The binder covers the N-terminal strand of a HutD-family protein from Synergistaceae, along with the strands and loops next to it. This surface offers backbone groups for hydrogen bonding and a mix of hydrophobic and charged side chains.

Target sequence: MVQAGILVVRKDELEHKRWSGGITTQLAIWPEGADYGARKFDWRISSAVVEDEESVFTPLPGIHRHLMLLEGGIELTHEGIGSRVMIPLADTEEFEGEWKTKSSGRCVDFNLMTVKGYGGKMESVAANKKIKLPMPQELRCWYGLYAIADGVAAEVEKDGRFARVTLERGDFILITYLPAPGEEISLTLGSDAAVPAVSAAVWQES

Starting minibinder, 71 residues: MSSARQYLVEEVGDLVIVRFRKGDVRLVFVFPKDKPPRRVVDFTSGGSRFRLDVDLPEDSVFVILRLRKLD

Predicted starting complex, target first:
Amino acid sequence: MVQAGILVVRKDELEHKRWSGGITTQLAIWPEGADYGARKFDWRISSAVVEDEESVFTPLPGIHRHLMLLEGGIELTHEGIGSRVMIPLADTEEFEGEWKTKSSGRCVDFNLMTVKGYGGKMESVAANKKIKLPMPQELRCWYGLYAIADGVAAEVEKDGRFARVTLERGDFILITYLPAPGEEISLTLGSDAAVPAVSAAVWQES
Amino acid sequence: MSSARQYLVEEVGDLVIVRFRKGDVRLVFVFPKDKPPRRVVDFTSGGSRFRLDVDLPEDSVFVILRLRKLD
Repeated sequence: MVQAGILVVRKDELEHKRWSGGITTQLAIWPEGADYGARKFDWRISSAVVEDEESVFTPLPGIHRHLMLLEGGIELTHEGIGSRVMIPLADTEEFEGEWKTKSSGRCVDFNLMTVKGYGGKMESVAANKKIKLPMPQELRCWYGLYAIADGVAAEVEKDGRFARVTLERGDFILITYLPAPGEEISLTLGSDAAVPAVSAAVWQES
Repeated sequence: MSSARQYLVEEVGDLVIVRFRKGDVRLVFVFPKDKPPRRVVDFTSGGSRFRLDVDLPEDSVFVILRLRKLD
């Protein structure tokens, strides 16, 4: 039984968009044909190079956000709530898009945005360690994997069967699957880098 | 029920059906489960040419889609 689809997108095939404070790369958006500018999407995965030392986030009502840094460092401030310093690859921050948020510092970041009805989780993915894809008791799942090192040997496994893809820095994989209790889909990344990729898991909630 | 997905993979009896959408282009691939051939299709969307490589490895557990923009 076919349990998953794997879409491979190379760096040169991704959409890169210049804006006043940097460059954003859209890695995936759902549903297909969604428009971020019109706020018509269910979830979005992206990475941005933030070139400004100070940034004021555009409010995004109704959107839940996950943020991780890939490089650099920032202090993130949510007005009336608090501040924190973010360490690349180690820290993730969840917050609401309608909060008044600003940041101080330059970085490269990794973002997941979801609307009500979707859950998500971001993680750094260690090399040479078998991990299990999330299997929530939900309807539909996506697993986005963004390579941050060259020569990453990605191996996806179910029931002793494999799909193998070699990734270079900036390449992206989207795995789409339906969860089932007691079933497992595993991922292993072969690499000399300790953290060759980061992931954004998304699921549709019942 | 929405058909707005970028791609969908489903199994119907001895067949695997792969549906793919990009812009106004919709592609449907049908594979025999026991002898899945690899498919490569070129198409035009939004004024750009693309190549979609659809691979269903032996044993039919994963479908791999590789999209490449052509010059």

All structures and outcomes here are computed rather than measured, with each effect judged by comparing modelled interfaces. Every variant is made from the best design so far, which I call the parent.

The first variant combines Q6M, R21N and L65Q. The binder's Gln6 grazes target Trp30 and Glu32, its Arg21 grazes Glu32, and its Leu65 rests on target Leu7 while pairing with the backbone of Ile6 and Val8. Predicted affinity is about the same, so the parent stays. Gln65 gives up the packing but keeps both backbone bonds, which may matter more here than the side chain. The other two new residues hardly reach the target.

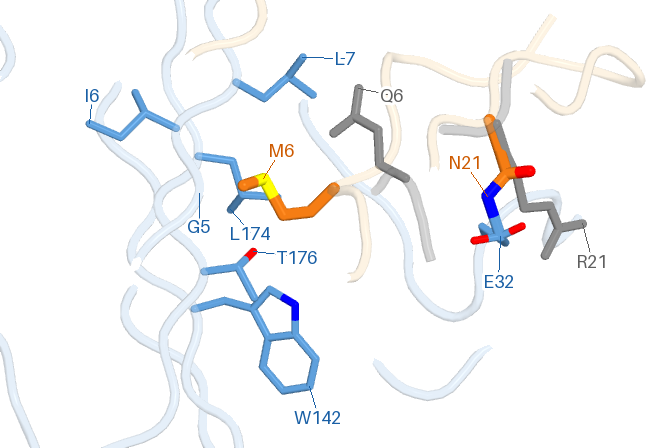
Q6M and R21N near target Leu7, Glu32 and Thr176, with the old binder laid onto the new pose, old side chains gray, new ones orange and target residues blue. In every panel, a dashed line is a polar contact in that particular model; the text goes by what most predictions agree on, which may be fewer bonds.

S60D changes a binder loop serine whose backbone bonds to that of target Val2. It is computed to be neutral and is not kept. Asp60 only brushes Val2, suggesting that this bond is dispensable.

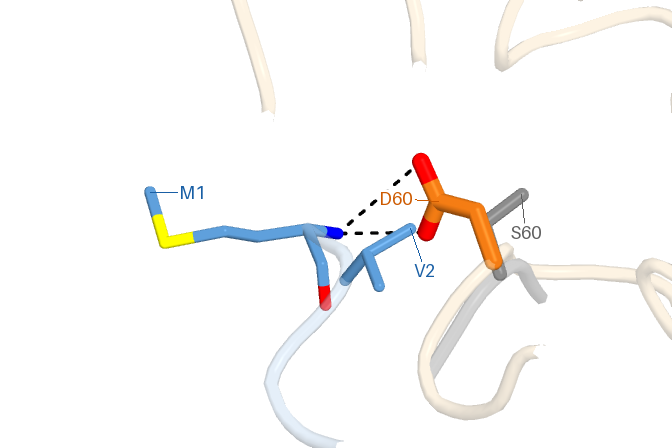
S60D beside target Met1 and Val2.

V63K falls in the binder's sixth strand, where valine pairs with the backbone of target Ala4 and Ile6. The variant underperforms in silico and is dropped. The model cannot place it reliably, so there are no new contacts to read. A long, charged lysine may be a poor fit among these nonpolar neighbors.

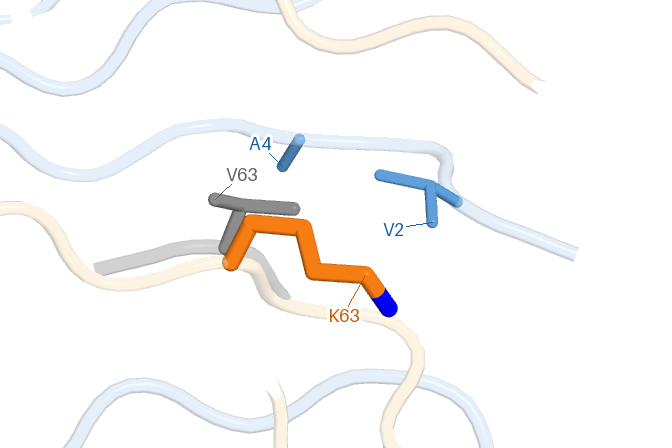
V63K with target Val2 and Ala4.

Next door, F62Q replaces a ring nestled among target Ala4, Ile6, Val156, Glu157, Lys158, Phe162 and Ala163. By the model, this variant is less likely to bind, and Phe62 stays. No dependable pose emerges. Polar glutamine probably cannot replace a broad hydrophobic surface that bridges several target strands.

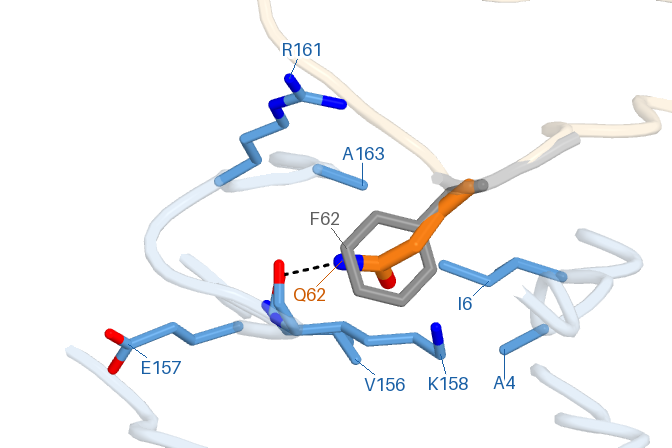
F62Q among target Ala4, Ile6, Val156, Lys158 and Ala163.

V61A trims a binder loop valine that lies against target Lys158 and Arg161 and shares a backbone bond with Gln3. The mutation is predicted to stabilize the complex and is carried forward. The binder shifts, and Ala61 now pairs with target Ala4 while still touching Lys158. Some packing on target Val2 and Arg161 disappears, but binder Ser3, Arg5 and Gln6 gain contacts with target Glu15, Val9 and Pro31, respectively. Removing the branched side chain may let the binder settle differently.

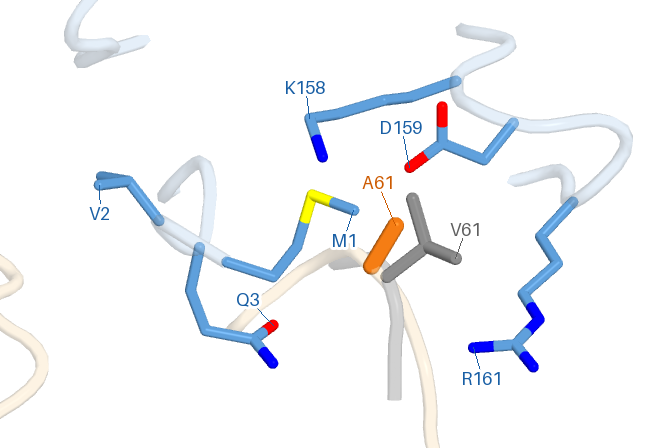
V61A near target Gln3, Lys158 and Arg161.

R5P alters the binder's N-terminal loop, where arginine lies across target Leu7 and Val9. Predicted affinity is far higher, making this the new parent. Pro5 keeps the Leu7 contact, binder Ser2 and Ala4 now reach target Gln26, and binder Gln6 trades contacts with target Glu32 for a hydrogen bond to the Ile29 backbone. Proline restricts backbone motion, so it plausibly holds this segment in a shape that suits the target.

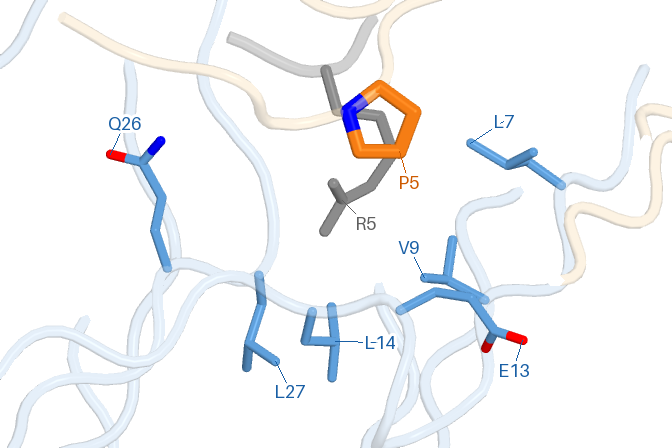
R5P near target Leu7, Val9 and Gln26.

Q6M now comes alone, in a parent whose Gln6 hydrogen-bonds to the backbone of target Ile29 and Pro31. It is computed to be unfavorable and is discarded. Met6 lies against target Trp30 and Leu174, but its side chain cannot replace those bonds. That may explain why the first variant tolerates the same mutation: in the starting pose, glutamine has no such bonds to lose.

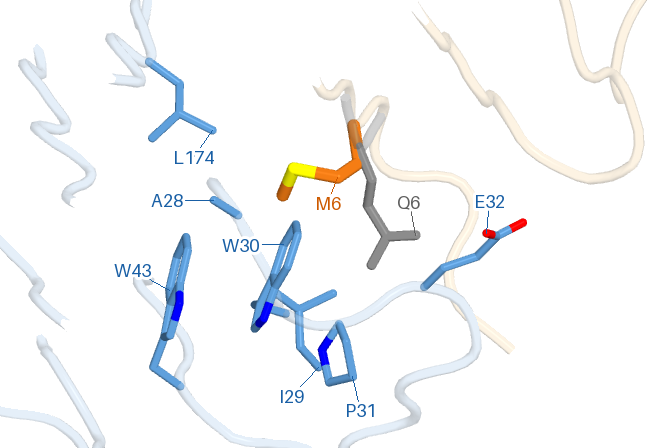
Q6M with target Ile29, Trp30, Pro31 and Leu174.

S3D, K33R and L65F arrive together. Binder Ser3 hydrogen-bonds to target Glu15, binder Lys33 has no lasting contact, and Leu65 sits on target Leu7 within the strand pairing. This variant is far less likely to bind, by the model, and is rejected. Its placement is unreliable. Aspartate could repel Glu15, or phenylalanine could crowd the paired strands, but no single mutation can be blamed.

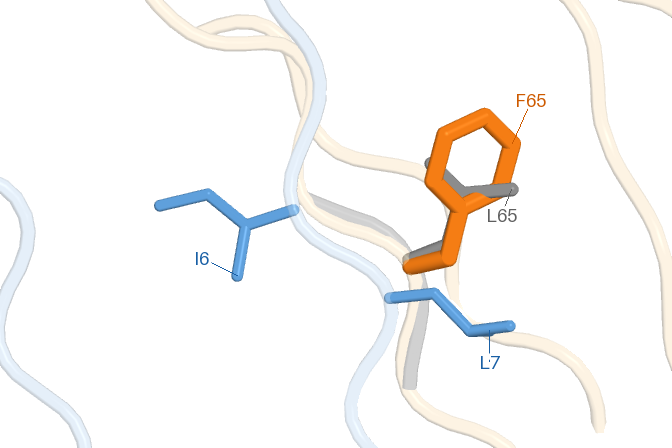
L65F beside target Ile6 and Leu7.

R21F, in the binder's second strand, replaces an arginine that now forms a salt bridge with target Glu32. The variant matches its parent in silico and is not adopted. Phe21 still leans on Glu32, so the charge pairing appears to add little.

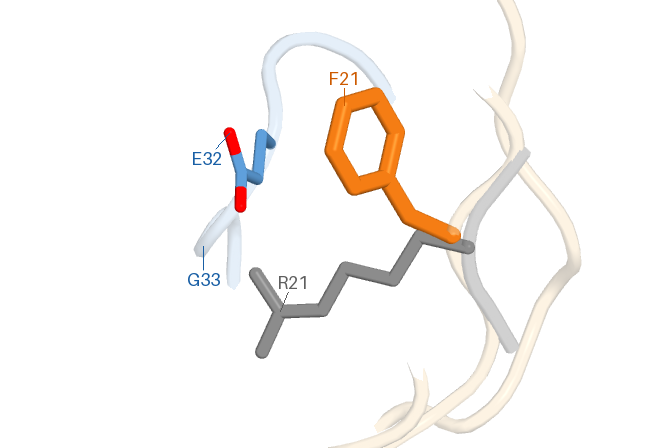
R21F near target Glu32 and Gly33.

On the same strand, V16G removes a side chain that just skims target Gln3. Predicted affinity hardly moves, and the parent stands. Gly16 makes no consistent contact, and the small gains and losses elsewhere may cancel.

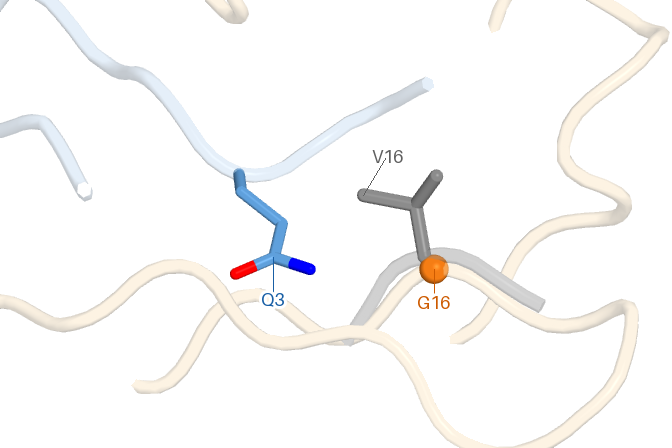
V16G with target Gln3.

E11A shortens a glutamate in the binder's first strand that touches target Met1 and Val2. It is predicted to leave the complex about as stable and is not retained. Ala11 still reaches Met1, suggesting that neither the charge nor the length is needed.

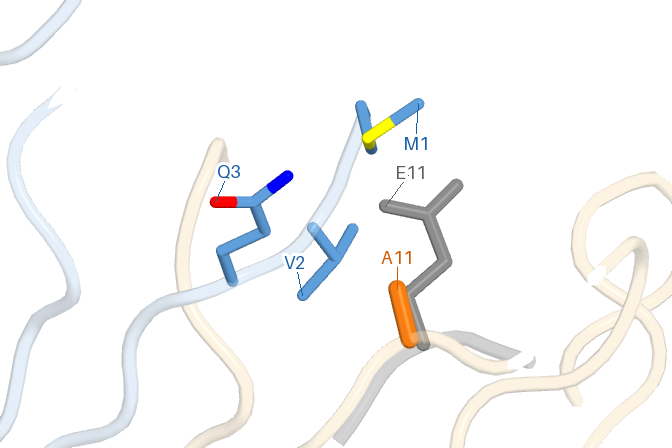
E11A beside target Met1, Val2 and Gln3.

D55E lengthens a residue in the binder's fifth strand that has no regular partner on the target. The computed effect is neutral, so Asp55 remains. Glutamate keeps the same charge and likewise stays out of the interface.

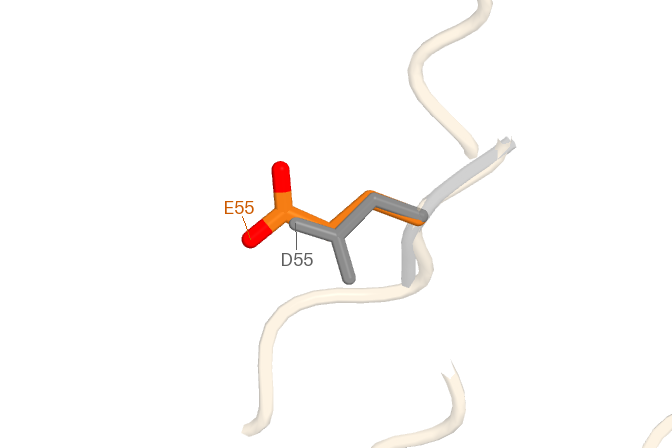
D55E, with no target residue close enough to draw.

Y7M changes a binder tyrosine in the first strand that lies against target Gly5, Ile6, Leu7, Leu174 and Thr176 and hydrogen-bonds to the backbone of all but Leu7. Predicted affinity is lower, and tyrosine is kept. Met7 preserves most of the packing but loses those hydrogen bonds, so hydrophobic bulk alone seems insufficient.

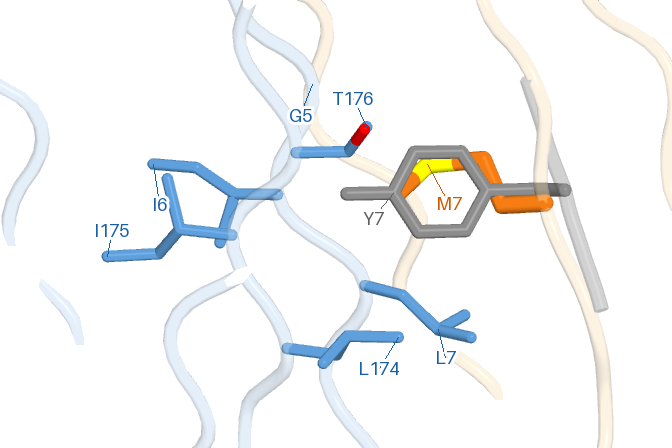
Y7M among target Gly5, Ile6, Leu7, Leu174 and Thr176.

E11W returns to the binder glutamate beside target Met1 and Val2. The mutation is predicted to destabilize the complex and is dropped. Trp11 contacts target Gln3 instead. Since alanine is tolerated here, the size of the ring is a likelier cause than the missing charge.

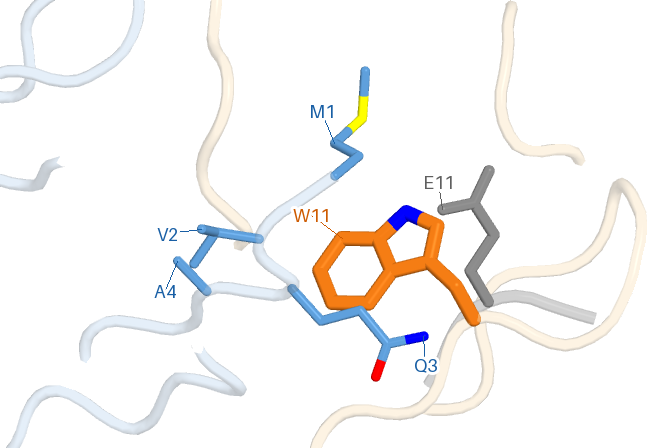
E11W alongside target Met1 through Ala4.

Another variant combines V30T, P37A and F50W. Binder Val30 and Pro37 have no persistent target contact, while Phe50, in the fifth strand, brushes target Glu13. The combination outperforms the parent in silico, and all three mutations are carried forward. Trp50 now rests against Glu13, while Thr30 and Ala37 remain off the interface. Binder Asp59, Ala61 and Phe62 also gain contacts with target Arg161, Ala4 and Phe162, respectively, although some packing elsewhere is lost. The larger ring may help, but the other two mutations could equally act through the binder's fold.

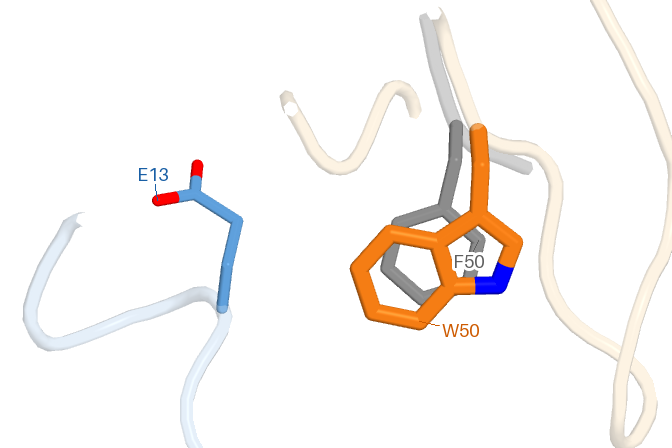
F50W beside target Glu13.

A61F replaces the binder alanine that pairs with target Ala4 and touches Lys158 and Arg161. By the model, the variant is about as likely to bind, so Ala61 stays. Phe61 spreads over target Met1 through Ala4 and Lys158 but loses the backbone bond. Since a large ring fits, the earlier gain from V61A may reflect the loss of branching next to the backbone more than small size.

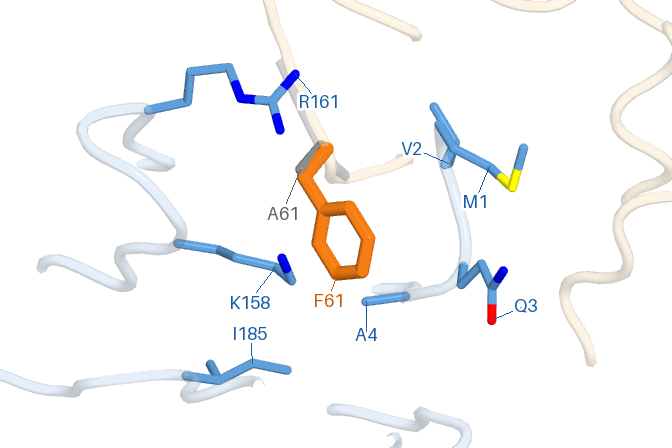
A61F near target Met1 through Ala4, Lys158 and Arg161.

L67K sits in the binder's sixth strand, where leucine pairs with the backbone of target Val8. It is computed to be strongly unfavorable and is rejected. Lys67 loses that bond and only grazes target Val8 and Glu13. Binder Ser2, Pro5 and Gln6 lose contacts too, suggesting that a charge here disturbs how the whole binder sits.

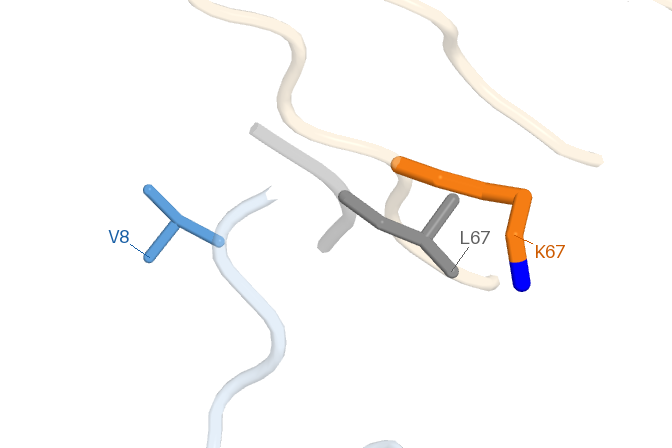
L67K beside target Val8.

The best design overall carries R5P, V30T, P37A, F50W and V61A. Its predicted affinity is far higher than that of the starting design, and its interface is modelled with confidence.

Final sequence: MSSAPQYLVEEVGDLVIVRFRKGDVRLVFTFPKDKPARRVVDFTSGGSRWRLDVDLPEDSAFVILRLRKLD

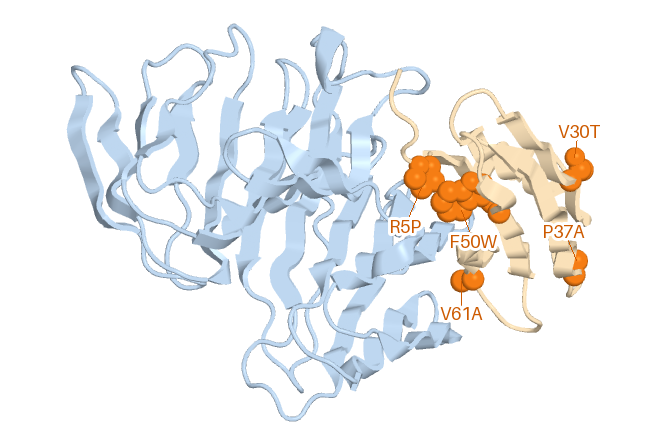
The whole final complex, with the target pale blue, the binder pale orange and side chains that differ from the start as orange spheres.

For this target, the predictions favor a binder that pairs its backbone with target Ala4, Ile6 and Val8 through positions 61, 63, 65 and 67. On the binder, they prefer nonpolar Val63 and Leu67 to lysine, the aromatic Phe62 to glutamine, and alanine to valine at 61, where phenylalanine is also tolerated.

They also favor a second grip through the binder's N-terminus: proline at 5 against target Leu7, with Gln6 and Tyr7 supplying hydrogen bonds to the target backbone that methionine does not. Binder Trp50 is supported only together with Thr30 and Ala37. Binder positions 16, 21, 55 and 60 accept the substitutions tried, and position 11 accepts alanine. Besides lysine in the paired strand, the predictions argue against a bulky tryptophan at 11 and the combination of S3D, K33R and L65F.